Q: How can a nanobody grip a surface that mixes aromatic rings, which favor burial, with charged groups, which need water or a polar partner? The site is on a bacteriocin from Hyphomicrobiales, and both chains are numbered sequentially.

Target: MRNLKSQLQLLALTSLATLTGSFYALADPANLTADEINDMMSGNSIHGFFPDGVTEYKQNNHADGFAVVVVKGDKIRNIPWEAVEINGTGQYCEDWSGDGWGKLCFTVTRENPAKPIFTNAKGKANAQNWSEGFVDLNFAD

Starting nanobody: EVQLVESGGGLVQAGGSLRLSCVASGITKPSFMQAWYRQPPGNERDWVATIIMGATRYADSVKGRFTVSRDNAKNTLYLQMNSLEPEDTATYYCWDFNDDIWGQGTLVTVSS

A: It must cover target F50, W96 and W101 while accommodating D52, K122 and K124. All structures and binding effects here come from computation, not laboratory measurement.

Q: What does M53L/A55V/D100N do? In CDR2, M53 rests against target V71, R77, W96 and W101, and A55 against D74. In CDR3, D100 pairs with target K124.

A: The modelled interface improves, making this the best design so far. L53 loses only target V71, V55 still meets D74, and N100 trades the salt bridge for a hydrogen bond to K122's backbone. No single substitution can take the credit.

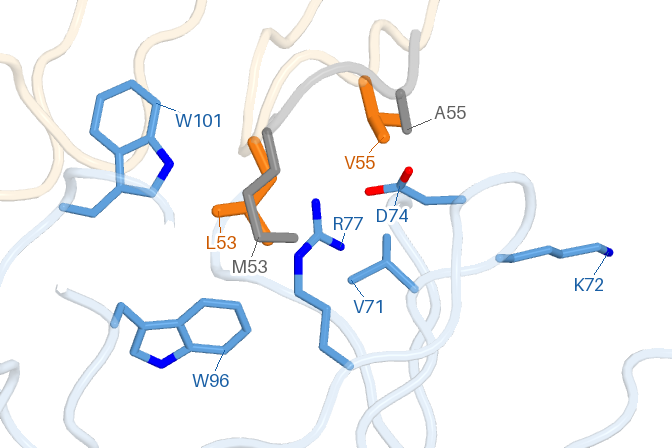
M53L and A55V near target D74, R77, W96 and W101, with old side chains gray, new ones orange and target residues blue. These views use one predicted model apiece and draw its polar contacts as dashes; only those that persist from model to model count as bonds in the text.

Q: CDR3's N98 only grazes target L104, N120 and K122. How does N98E fare?

A: Predicted binding is reduced. E98 brushes target N120 and K124 without forming a salt bridge, and binder F32 loses target W96. The charge may go uncompensated.

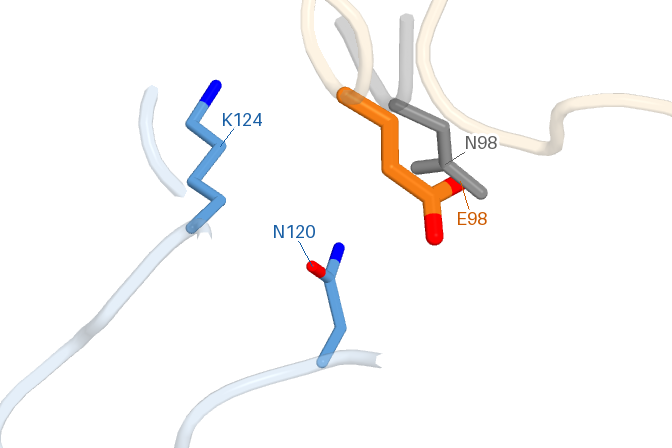
N98E near target N120 and K124, with the old binder laid onto the new pose.

Q: And the opposite charge, N98R?

A: It is computed to be strongly unfavorable, with no reliable pose. A long cation may sit badly near the target's lysines.

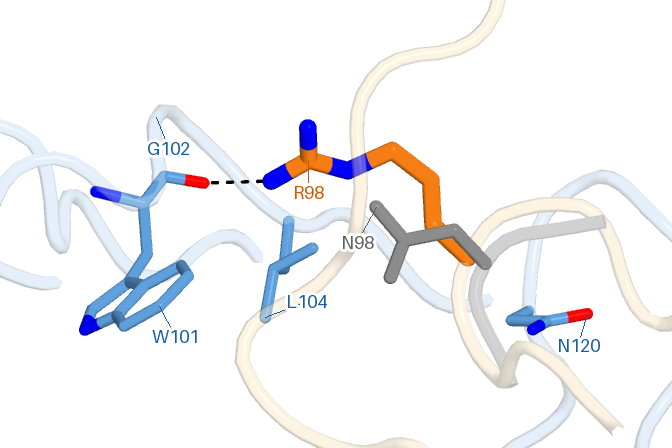
N98R near target W101, L104 and N120.

Q: N100 touches target K122 and K124 and bonds to K122's backbone. What about N100Y?

A: The modelled interface deteriorates sharply, leaving no trustworthy placement. A ring may be too bulky for this polar spot.

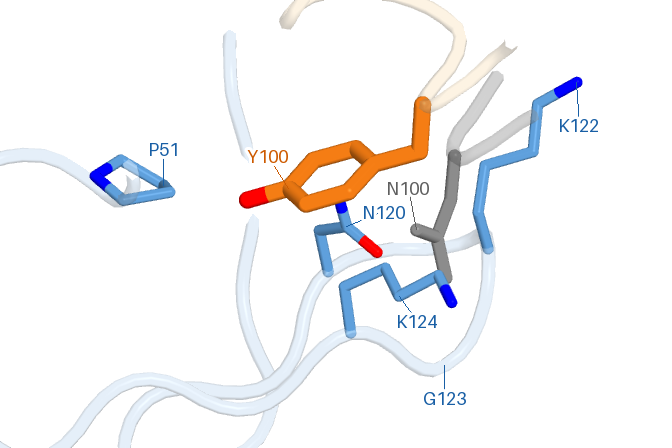
N100Y near target K122, G123 and K124.

Q: CDR2's I52 contacts target F50, and CDR3's W95 contacts P51 and K124. What follows from I52W/W95M?

A: Predicted binding is greatly reduced, and the pose is uncertain. Crowding at 52 or losing the broad ring at 95 could be responsible.

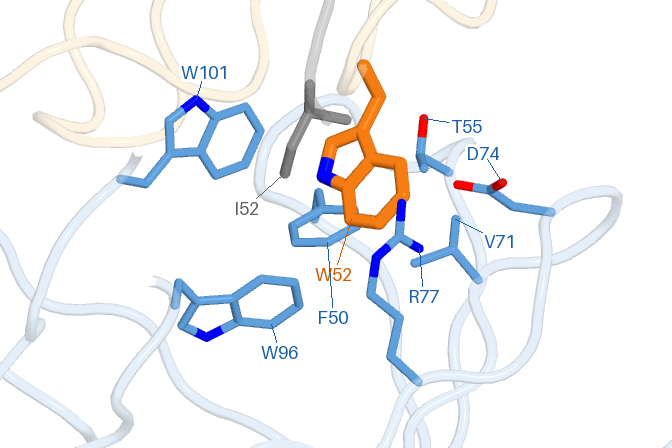
I52W near target F50, T55 and W96.

Q: CDR1's M33 lies against target F50, P51 and D52. How about M33K?

A: It is predicted to impair binding severely, with no dependable pose. Despite the nearby aspartate, burying a charge against phenylalanine and proline is probably costly.

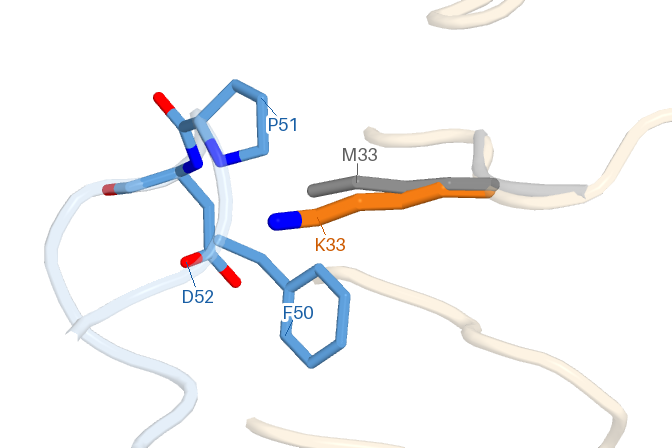
M33K near target F50, P51 and D52, laid onto the earlier design's pose.

Q: What of S31A/L53F/N100W? CDR1's S31 skims target W101, L53 meets R77, W96 and W101, and N100 sits against K122 and K124.

A: The mutant is computed to be highly unfavorable and cannot be placed confidently. A ring at 100 echoes N100Y, though either other substitution may contribute.

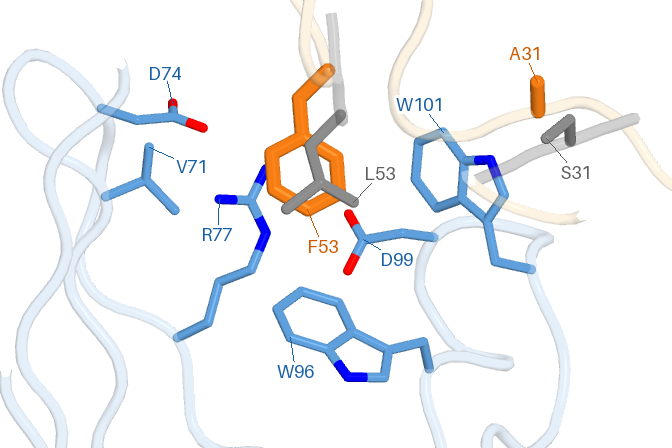
L53F and S31A near target R77, W96 and W101.

Q: CDR3's D99 forms a salt bridge with target K122. What does D99E change?

A: Predicted binding is improved, and E99 is carried forward. The same bridge remains, so the contacts don't explain the gain, though extra reach might ease its geometry.

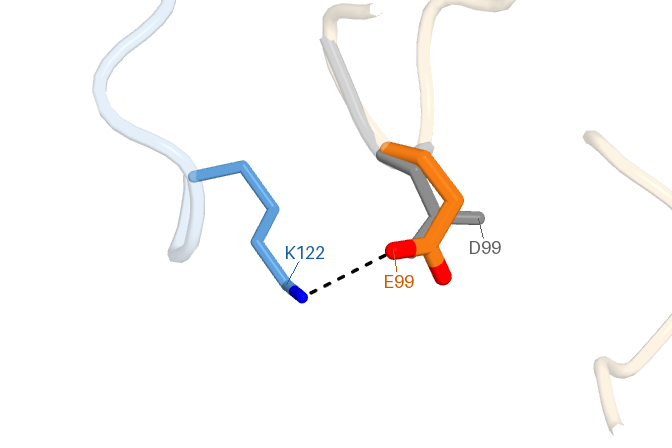
D99E beside target K122.

Q: Returning to M33, over target F50, P51 and D52, what about M33Y?

A: It is computed to be favorable and is kept. Y33 covers target F50 and P51 and hydrogen-bonds to D52's backbone. Pairing nonpolar surface with a polar tip may outweigh the contacts that binder F32, W95 and F97 lose.

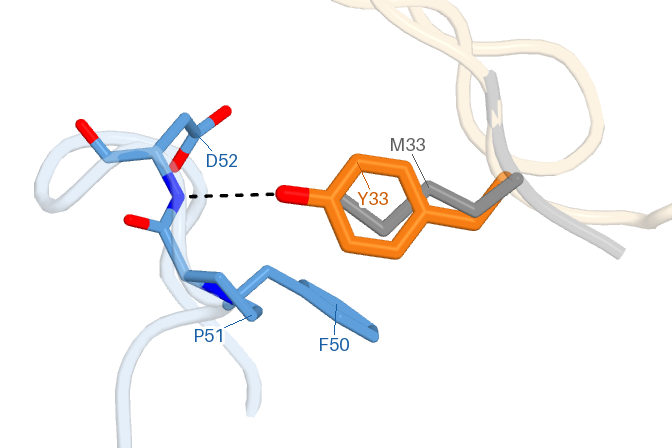
M33Y beside target F50, P51 and D52.

Q: N98 still only skims target L104, N120 and K122. How does N98E behave in this background?

A: The modelled interface deteriorates again. E98 now leans on target L104, a poor partner for a carboxylate, which may offset new contacts elsewhere.

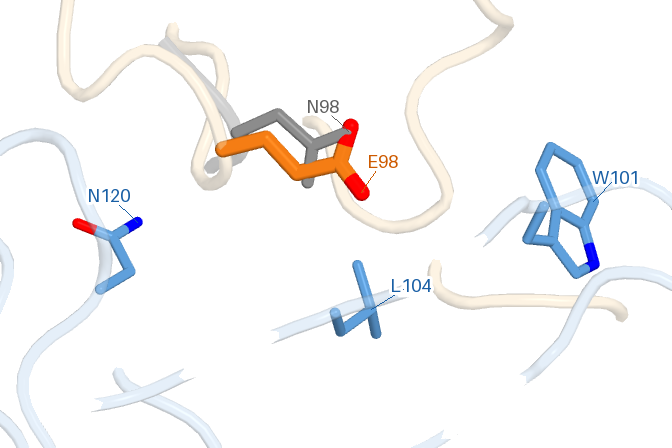
N98E near target W101, L104 and N120.

Q: And Y33D/I52V/F97R? Y33 meets target F50, P51 and D52, and I52 meets F50 and T55. CDR3's F97 touches target F106, N120 and K124.

A: Predicted binding is drastically reduced, with no credible pose. Two rings become charges, plausibly repelled by target D52 and K124, but their effects cannot be separated.

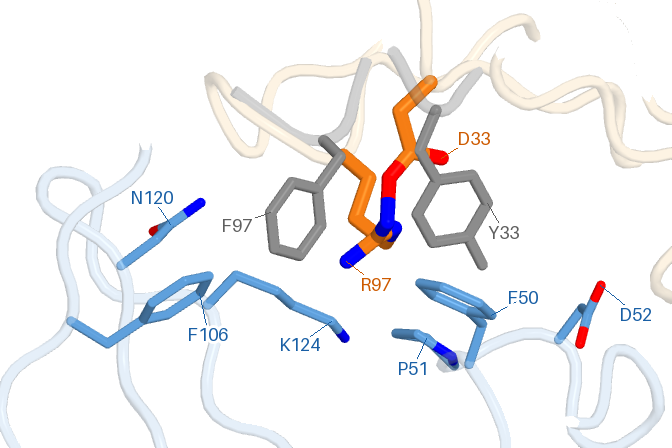
F97R and Y33D near target F50, D52, F106 and K124, laid onto the earlier design's pose.

Q: What about F32L/R57N/N98Q? CDR1's F32 contacts target F50, W101 and L104. CDR2's R57 touches target V54 and bonds to K72's backbone, while N98 makes only glancing contacts.

A: Predicted binding is essentially unchanged, so the best design so far stays. L32 retains only target W101, while N57 hydrogen-bonds to T55 and Q98 to W101. New bonds may balance lost packing.

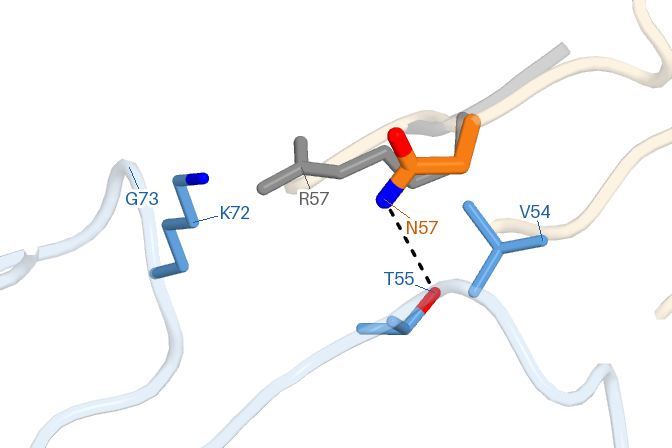
R57N near target V54, T55 and K72.

Q: CDR1's P30 rests on target W101. What does P30Y do?

A: It is predicted to impair binding. Y30 hardly reaches that tryptophan, and the loop may miss proline's rigidity.

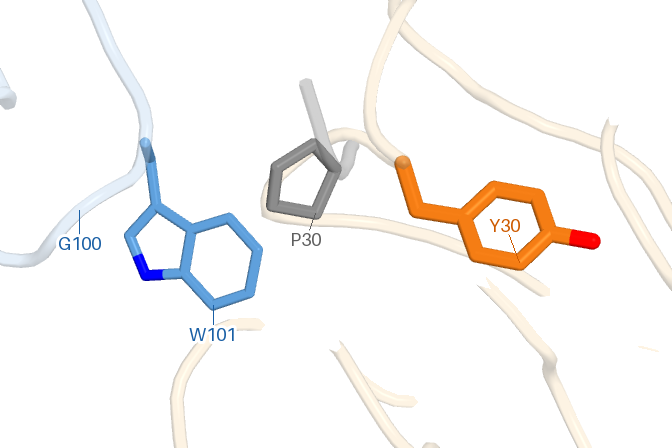
P30Y beside target G100 and W101.

Q: And F32P/I52V, where F32 touches target F50, W101 and L104, and I52 touches F50 and T55?

A: The pair is computed to be unfavorable. P32 keeps only target W101, and V52 exchanges T55 for W101. Lost aromatic coverage is a plausible cause, though unproven.

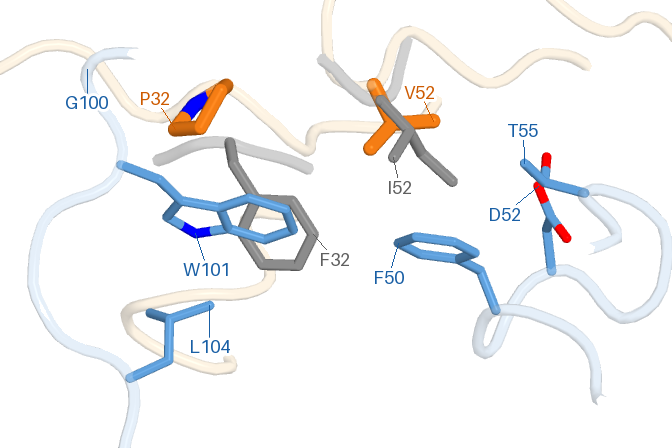
I52V and F32P near target F50, T55, W101 and L104.

Q: CDR2's T50 touches and hydrogen-bonds to target D52. What happens with T50S?

A: The modelled interface improves, and S50 is retained. The contacts are the same and offer no explanation. Perhaps losing the methyl lets the hydroxyl settle better.

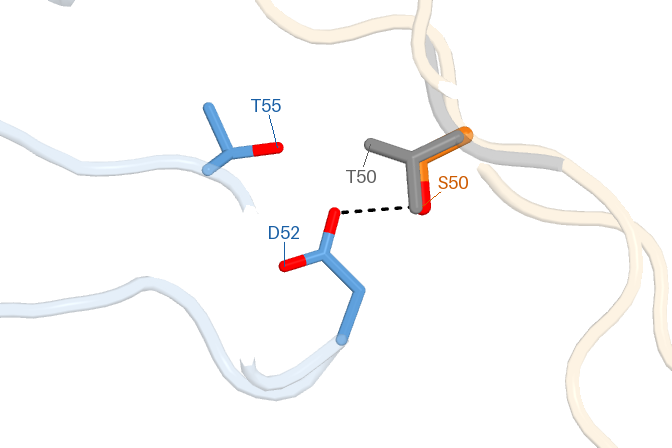
T50S near target D52 and T55.

Q: E99 pairs with target K122. How does E99P fare?

A: Predicted binding is reduced sharply, and no convincing pose emerges. Proline cannot form the salt bridge and may also distort CDR3.

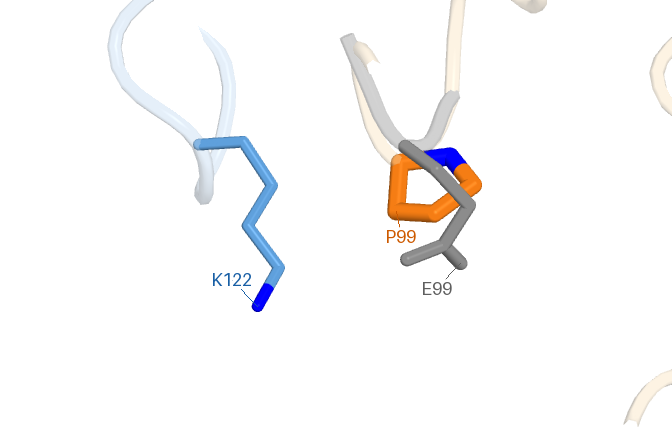
E99P beside target K122.

Q: What about I52F, given I52's contacts with target F50 and T55?

A: It is computed to be strongly unfavorable. F52 reaches target F50, V71 and W96, but leaves T55, and binder F97 loses target N120. The ring may push the binder out of position despite adding contacts.

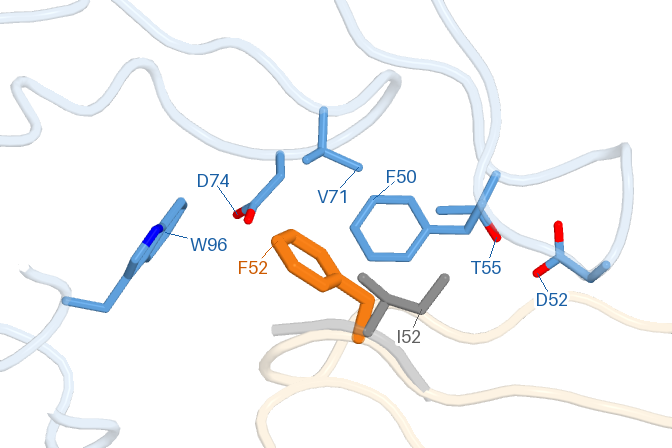
I52F near target F50, T55, V71 and W96.

Q: And Y33M/I52V? Y33 covers target F50 and P51 and bonds to D52's backbone, while I52 meets F50 and T55.

A: The pair is predicted to improve binding and is kept. M33 rests on target F50, P51 and D52, V52 holds F50 and T55, and binder F32 regains target W96. Since tyrosine earlier outperformed methionine, the preference at 33 may depend on its neighbors. Valine is never assessed alone.

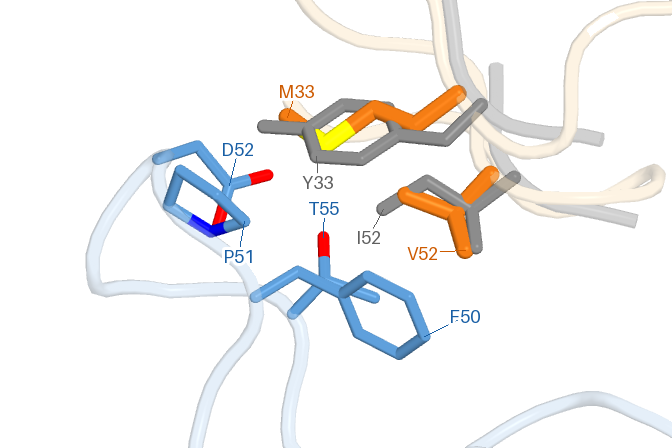
Y33M and I52V near target F50, P51, D52 and T55.

Q: Which design comes out best overall?

A: That one, with T50S/I52V/M53L/A55V/D99E/D100N relative to the start. Its predicted binding is greatly improved, and its modelled pose is confident.

Final nanobody: EVQLVESGGGLVQAGGSLRLSCVASGITKPSFMQAWYRQPPGNERDWVASIVLGVTRYADSVKGRFTVSRDNAKNTLYLQMNSLEPEDTATYYCWDFNENIWGQGTLVTVSS

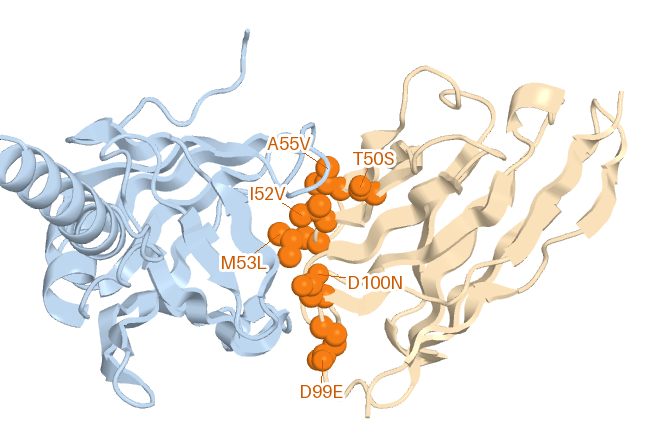
The final complex, with the target pale blue, the binder pale orange and side chains differing from the start as orange spheres.

Q: What does this target want from a binder?

A: The predictions favor a nonpolar center with well-placed polar partners around it. Binder P30, F32, V52 and L53 together cover target F50, W96 and W101, with methionine or tyrosine at 33 over F50 and P51. The rings of binder W95 and F97 lie against target P51 and K124. At the polar positions, the predictions favor serine at 50 for target D52, glutamate at 99 for K122, and a compact residue such as asparagine at 100.

They disfavor large rings at binder positions 52 and 100, charges at 33 and 98, tyrosine at 30 and proline at 99. Additional contacts do not by themselves improve predicted binding, and modest changes in side-chain size fare best.